# Minibinder design against a MIP18 family-like protein

The target was a MIP18 family-like domain-containing protein from Sphingobacteriaceae.

Target sequence: MASFDITDPNSFLKEQMMETLRLVMDPELHINIIDLGLVYGIEIEAPKKRVKVEMTLSSSYCPMGESIVSAVKNCIEGHYEGYEATVDLVWEPVWSYDSITDEGKRLLGL

Starting binder: SNALYEAIEEFLEKNNLDIPKRVLLRFLAKASPEEKDDVLVEFLANEAQVEPKYAKEILEILKKEADPKSERAKKAIRIVEEVIKEN

All structures and binding outcomes here came from computation rather than experiment.

## Round 1: K30→R, E42→L

Binder K30, in helix 2, grazed target M1 and S3, while E42, in helix 3, rested against target I6. Predicted affinity increased over the start, and this design became the reference, the base for further edits. R30 lay against target F4 and L42 kept the I6 contact. The added packing may have helped, but neither edit was tested alone.

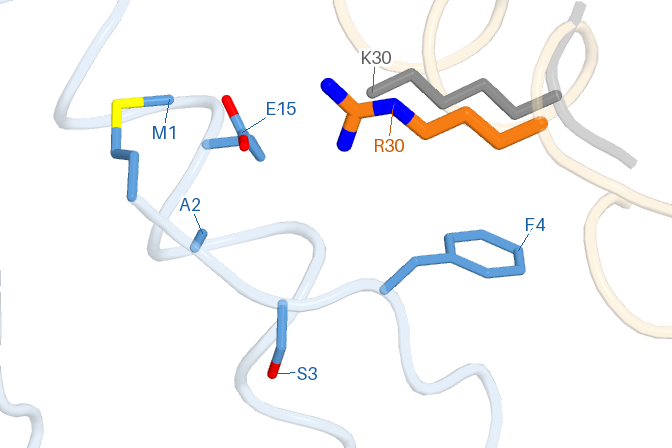
K30→R near target M1, S3 and F4, with the old side chain gray, the new one orange and target residues blue. The close-ups each come from a single predicted structure, whose polar contacts are dashed; the text follows the consensus of the predictions, so the two can differ.

## Round 2: P20→E, F27→R, A31→V

In binder helix 2, P20 brushed target Q16 and F27 nestled among target F4, S11, F12 and E15; loop residue A31 had no lasting contact. The variant underperformed the reference in silico and was dropped. R27 gained hydrogen bonds to target S11 and a salt bridge to E15, while E20 and V31 made only glancing contacts. Packing lost at binder I19 and R30 may have outweighed those gains.

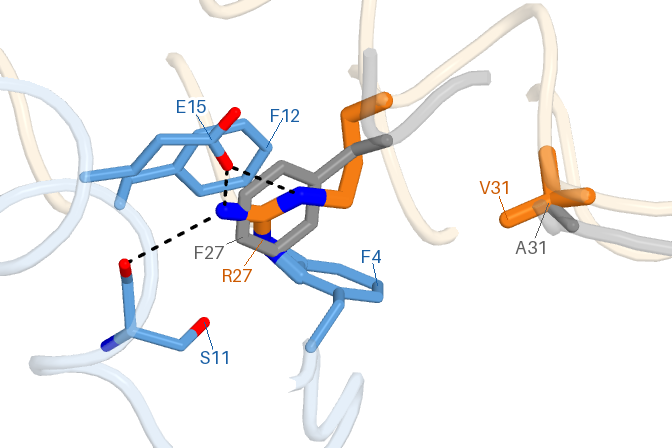
F27→R and A31→V with target F4, S11, F12 and E15.

## Round 3: N46→L

Binder N46, in helix 3, touched target F12 and hydrogen-bonded to Q16. Predicted affinity decreased sharply, so N46 stayed. Leucine reached target F12 and L13 but could not form the hydrogen bond, and binder I19 lost target T20. In this setting, the extra nonpolar contact apparently did not cover those losses.

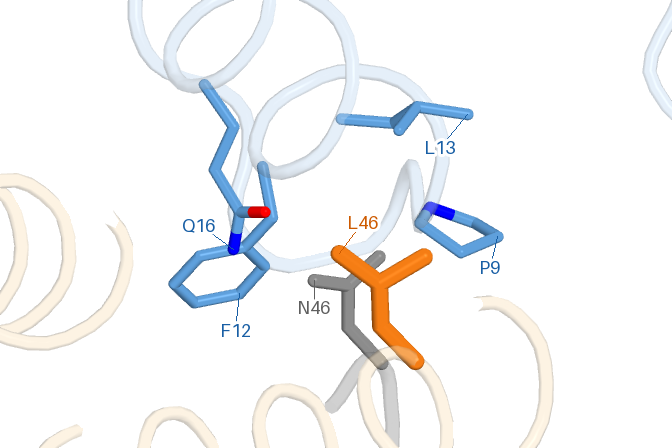
N46→L with target P9, F12, L13 and Q16.

## Round 4: E47→Y

Binder E47, in helix 3, also hydrogen-bonded to target Q16. The edit underperformed by a wide margin in silico and was discarded. Tyrosine leaned on Q16, but binder positions 46 and 47 both lost their hydrogen bonds to it, probably leaving its amide poorly satisfied in this pose.

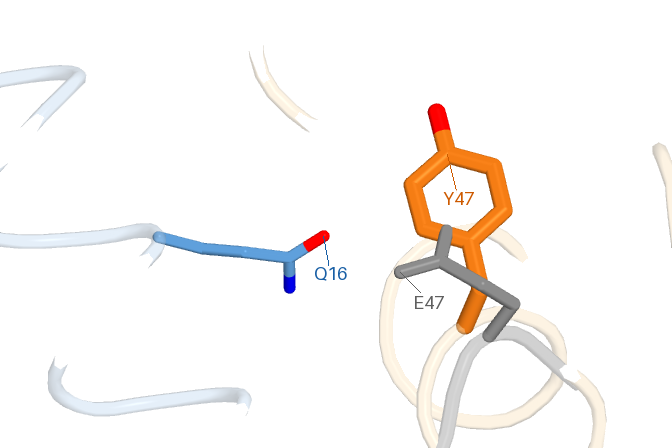
E47→Y beside target Q16.

## Round 5: V23→Q

Binder V23, in helix 2, sat against target E15 and Q16. A large decrease in predicted affinity left the reference unchanged. The complex could not be modelled with confidence; a longer, polar side chain may have fitted poorly in the space valine filled.

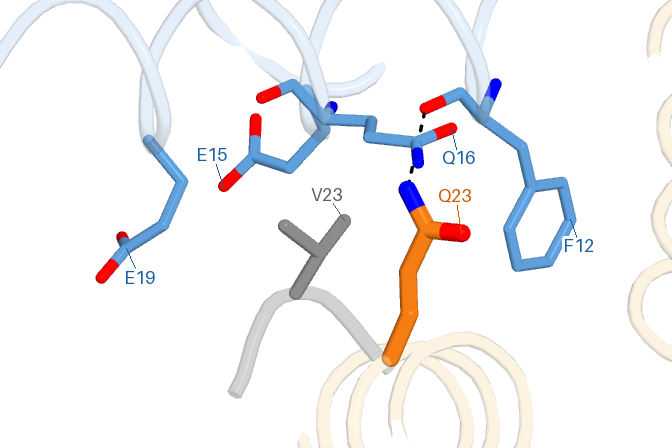
V23→Q with target F12, E15, Q16 and E19.

## Round 6: R26→V, D38→T, F43→Q

Binder R26, in helix 2, formed salt bridges with target E15 and E19. In helix 3, D38 grazed target I6 and F43 met target F12. The variant greatly underperformed in silico and was dropped. No reliable placement emerged. Removing both a favorable charge and an aromatic contact was plausibly costly, though the effects could not be separated.

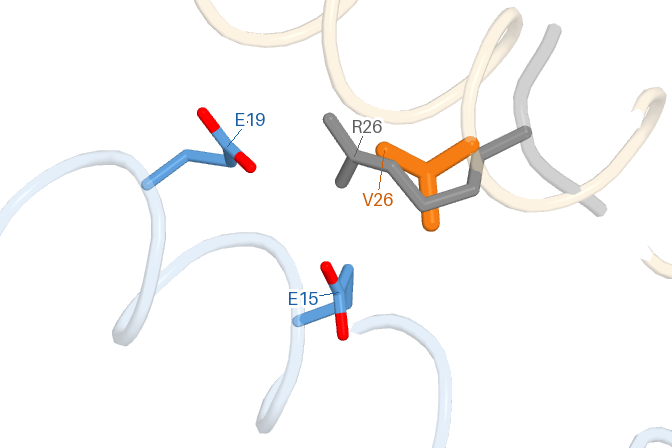
R26→V with target E15 and E19.

## Round 7: F27→H

The ring of binder F27 lay among target F4, S11, F12 and E15. Predicted affinity decreased steeply, and F27 was retained. Histidine kept most of those contacts and hydrogen-bonded to S11 and E15. The contacts did not explain the loss, though burying a polar ring may have cost more than its bonds returned.

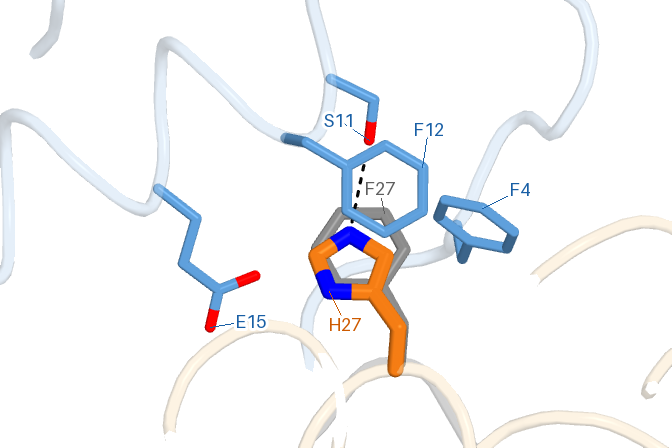
F27→H among target F4, S11, F12 and E15.

## Round 8: F11→L, R22→E

Binder F11, in helix 1, had no stable target contact, while binder R22, in helix 2, formed a salt bridge with target E19. The pair underperformed in silico and was not kept. L11 stayed off the interface, and E22 put a negative charge beside E19, making repulsion the likelier cause.

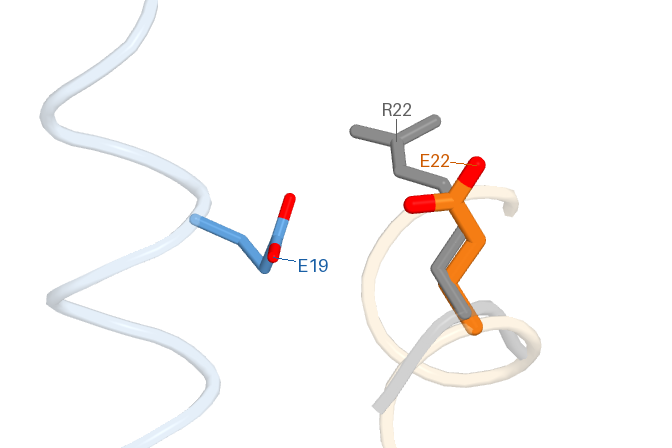
Binder R22→E beside target E19.

## Round 9: R26→Q, E35→R

Binder R26 paired with target E15 and E19, and E35, in helix 3, touched target I6. Predicted affinity decreased, so the reference stood. Q26 only skimmed the two glutamates, and R35 only skimmed I6 and T7. The lost salt bridges probably mattered, although looser contact with I6 could have contributed.

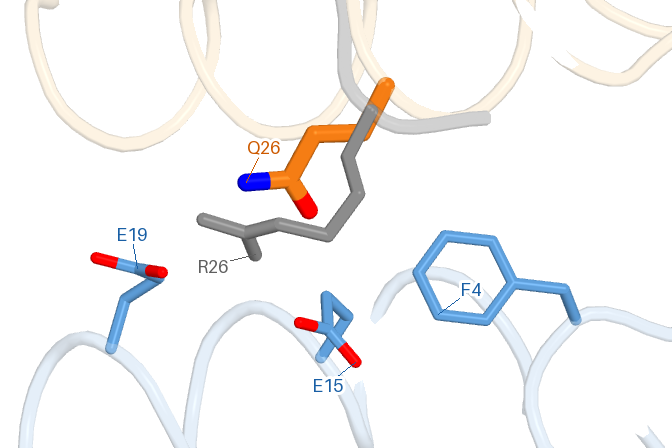
R26→Q with target F4, E15 and E19.

## Round 10: V39→E, R72→F

Binder V39, in helix 3, lay against target I6 and F12, and R72, in helix 5, brushed target T7. In silico the variant underperformed heavily and was set aside. F72 reached I6, while E39 sat among target F4, I6 and F12. A carboxylate in such nonpolar surroundings was a likely, though unisolated, liability.

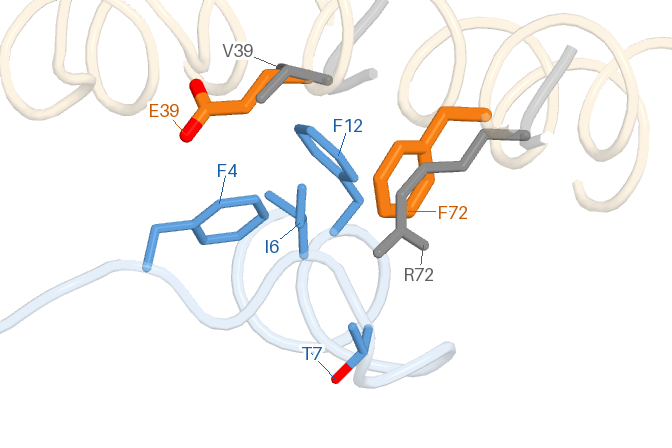
V39→E and R72→F with target F4, I6, T7 and F12.

## Round 11: L42→P

Binder L42 contacted target I6 from within helix 3. Predicted affinity decreased greatly, and the edit was rejected. The binding mode became uncertain. Proline lacks the backbone NH needed for helical hydrogen bonding, so it probably distorted this interface helix.

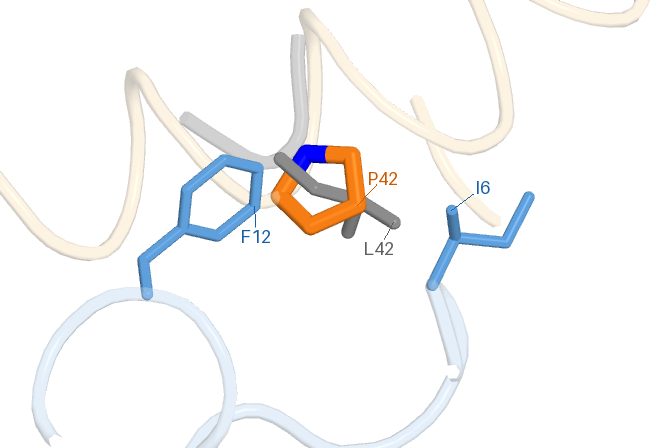
L42→P, laid onto the earlier design's pose, with target I6 and F12.

## Round 12: F27→R, N46→L, E47→Y

Binder F27 touched target F4, S11, F12 and E15; N46 touched F12, and both N46 and E47 hydrogen-bonded to target Q16. The combination outperformed the reference in silico and replaced it.

The binder shifted on the target. R27 formed a salt bridge with E15, L46 met I6, Y47 met Q16, and all three lay against F12. Binder V23 and R26 gained packing against target E19, although R26 lost its bridge to E15. Each edit had been in a losing variant, two of them alone, so the gain appeared cooperative: the new pose may have let packing around F12 replace the hydrogen bonds to Q16.

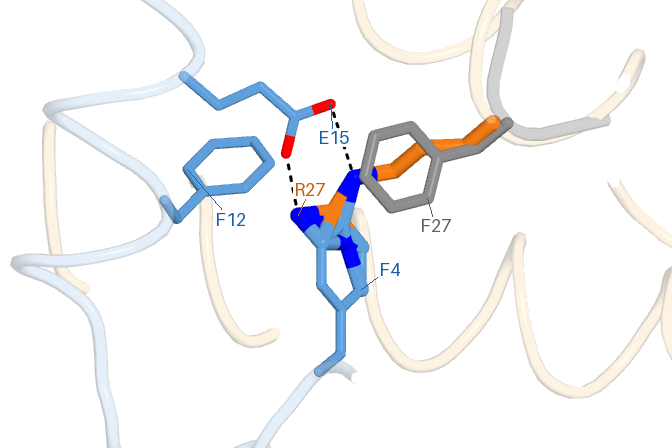
F27→R with target F4, F12 and E15, the old binder laid onto the new pose.

## Round 13: R26→E, R27→Y

Binder R26 formed a salt bridge with target E19, and R27 formed one with E15 while touching F12. Predicted affinity decreased markedly, so both arginines stayed. E26 faced the like charge of E19, and Y27 rested on target F4 and F12. Aromatic packing apparently could not offset the lost charge pairing.

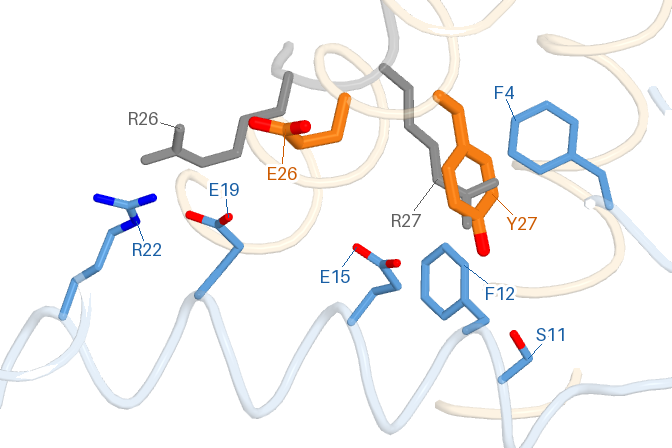
R26→E and R27→Y with target F4, F12, E15 and E19.

## Round 14: L42→E, L46→Q, E65→G

Binder L42 touched target F4 and I6, L46 touched I6 and F12, and E65, in helix 4, had no persistent contact. This variant underperformed in silico and was dropped. E42 kept only I6, Q46 kept both partners, and binder Y47 lost target Q16. A polar residue at 46 or a helix-loosening glycine could have been responsible.

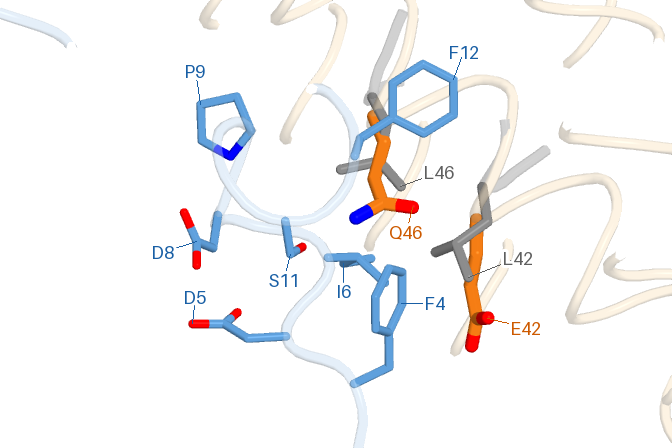
L42→E and L46→Q with target F4, I6, P9 and F12.

## Round 15: N2→K, Q49→L

Binder N2 sat in a loop without steady target contact. Q49, in helix 3, hydrogen-bonded to the target I6 backbone and lay against P9. There was a large decrease in predicted affinity, and neither edit was kept. K2 found no partner, and L49 only grazed target I6, T7 and P9, suggesting that the backbone hydrogen bond mattered.

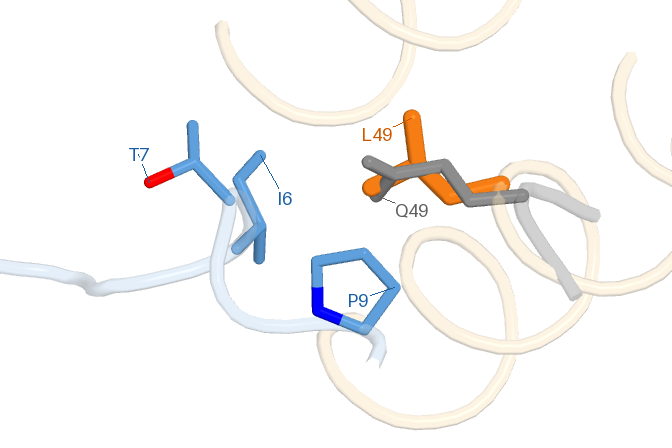
Q49→L with target I6, T7 and P9.

## Round 16: I19→L, R27→Y, R72→L

Binder I19, in helix 2, rested on target Q16 and E19, R27 touched F12 and paired with E15, and R72 brushed I6. The design strongly underperformed in silico and was discarded. L19 added target T20, L72 stayed peripheral, and Y27 hydrogen-bonded to target S3 and E15. The missing salt bridge, along with packing lost at binder R26, L42 and Y47, may have explained the drop.

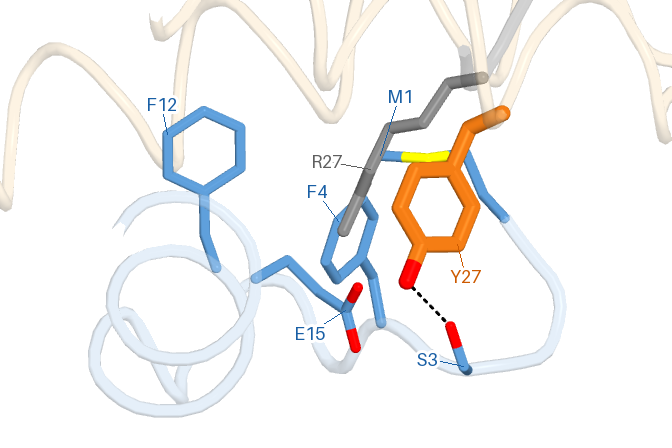
R27→Y with target M1, S3, F4, F12 and E15.

## Round 17: L46→K, Y47→L

Binder L46 contacted target I6 and F12, and Y47 contacted F12 and Q16. Predicted affinity decreased sharply, leaving the reference in place. No dependable docking arrangement was found. Adding a charge and removing a ring may have broken up the nonpolar cluster around F12.

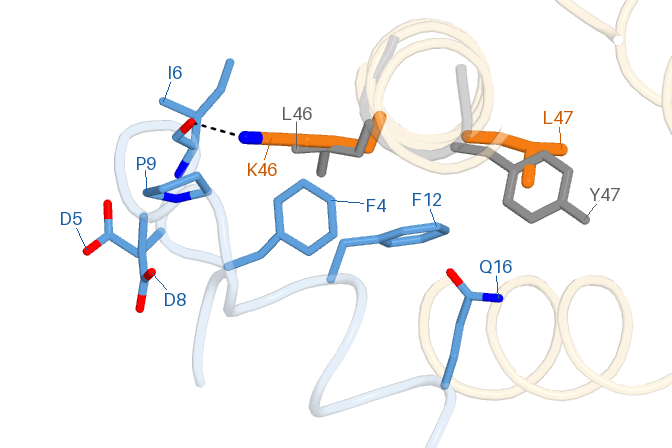
L46→K and Y47→L with target I6, P9, F12 and Q16.

## Round 18: L42→E

Binder L42 lay against target F4 and I6. With the starting glutamate restored, predicted affinity increased, and this design became the reference. E42 kept both contacts and added hydrogen bonds to target S3 and the F4 backbone, while binder R27 reached the target A2 backbone.

In the shifted pose, glutamate probably suited the target's N-terminal loop by packing with its stem and bonding with its tip. That pointed to the accompanying edits as the problem in round 14.

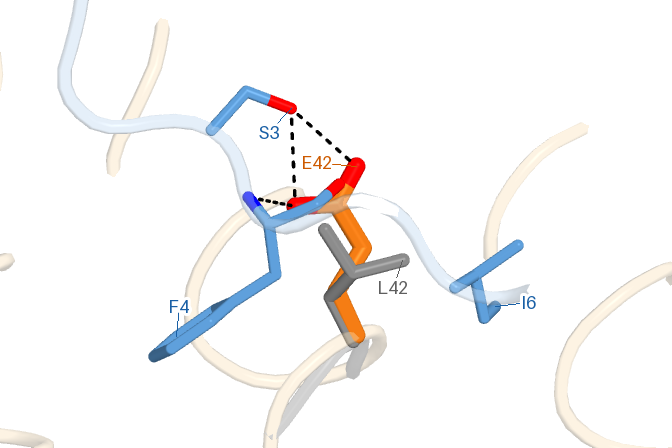
L42→E with target S3, F4 and I6.

## Round 19: R27→Y, L46→K, K75→H

Binder R27 bonded to the backbone of target A2 and S3 and paired with E15. L46 sat among target F4, D5, I6, P9 and F12, and K75, in helix 5, touched I6. The variant underperformed severely in silico and was not kept. It could not be placed reliably, plausibly because it both removed a polar anchor and put a charge in a largely nonpolar site.

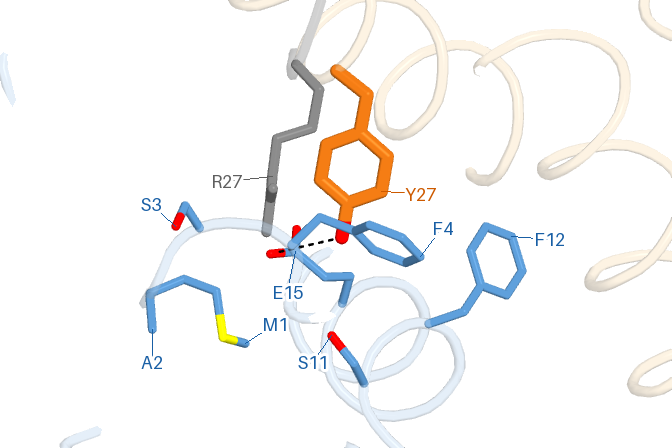
R27→Y with target A2, S3, F4 and E15.

## Final design and what the predictions favored

The best design came from round 18 and far outperformed the start in silico. It carried F27→R, K30→R, N46→L and E47→Y, with position 42 back at glutamate.

Final binder: SNALYEAIEEFLEKNNLDIPKRVLLRRLARASPEEKDDVLVEFLALYAQVEPKYAKEILEILKKEADPKSERAKKAIRIVEEVIKEN

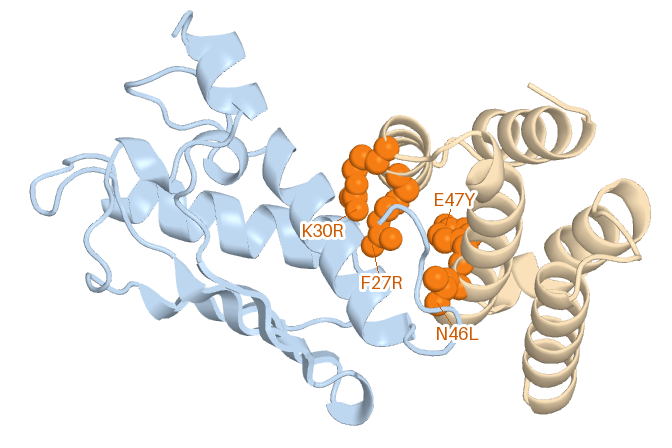
The final complex, with the target pale blue, the binder pale orange and side chains that differ from the start as orange spheres.

The predictions favored a nonpolar face on binder helix 3 (V39, F43, L46, Y47 and V50) covering target F4, I6 and F12. L46 and Y47 paid off only when introduced together with R27. On helix 2, they favored aliphatic I19 and V23 against the target helix, with R26 and R27 pairing with target E19 and E15, and binder R22 also beside E19. Hydrogen bonds from binder R27, R30, E42 and Q49 held the backbone of the target's N-terminal loop.

The predictions disfavored designs with acidic residues at binder 22 or 26, polar residues at 23, 39 or 43, histidine or tyrosine at 27, lysine at 46, leucine at 49, or proline at 42. Many of these were tested only alongside other edits, so their individual costs remained uncertain.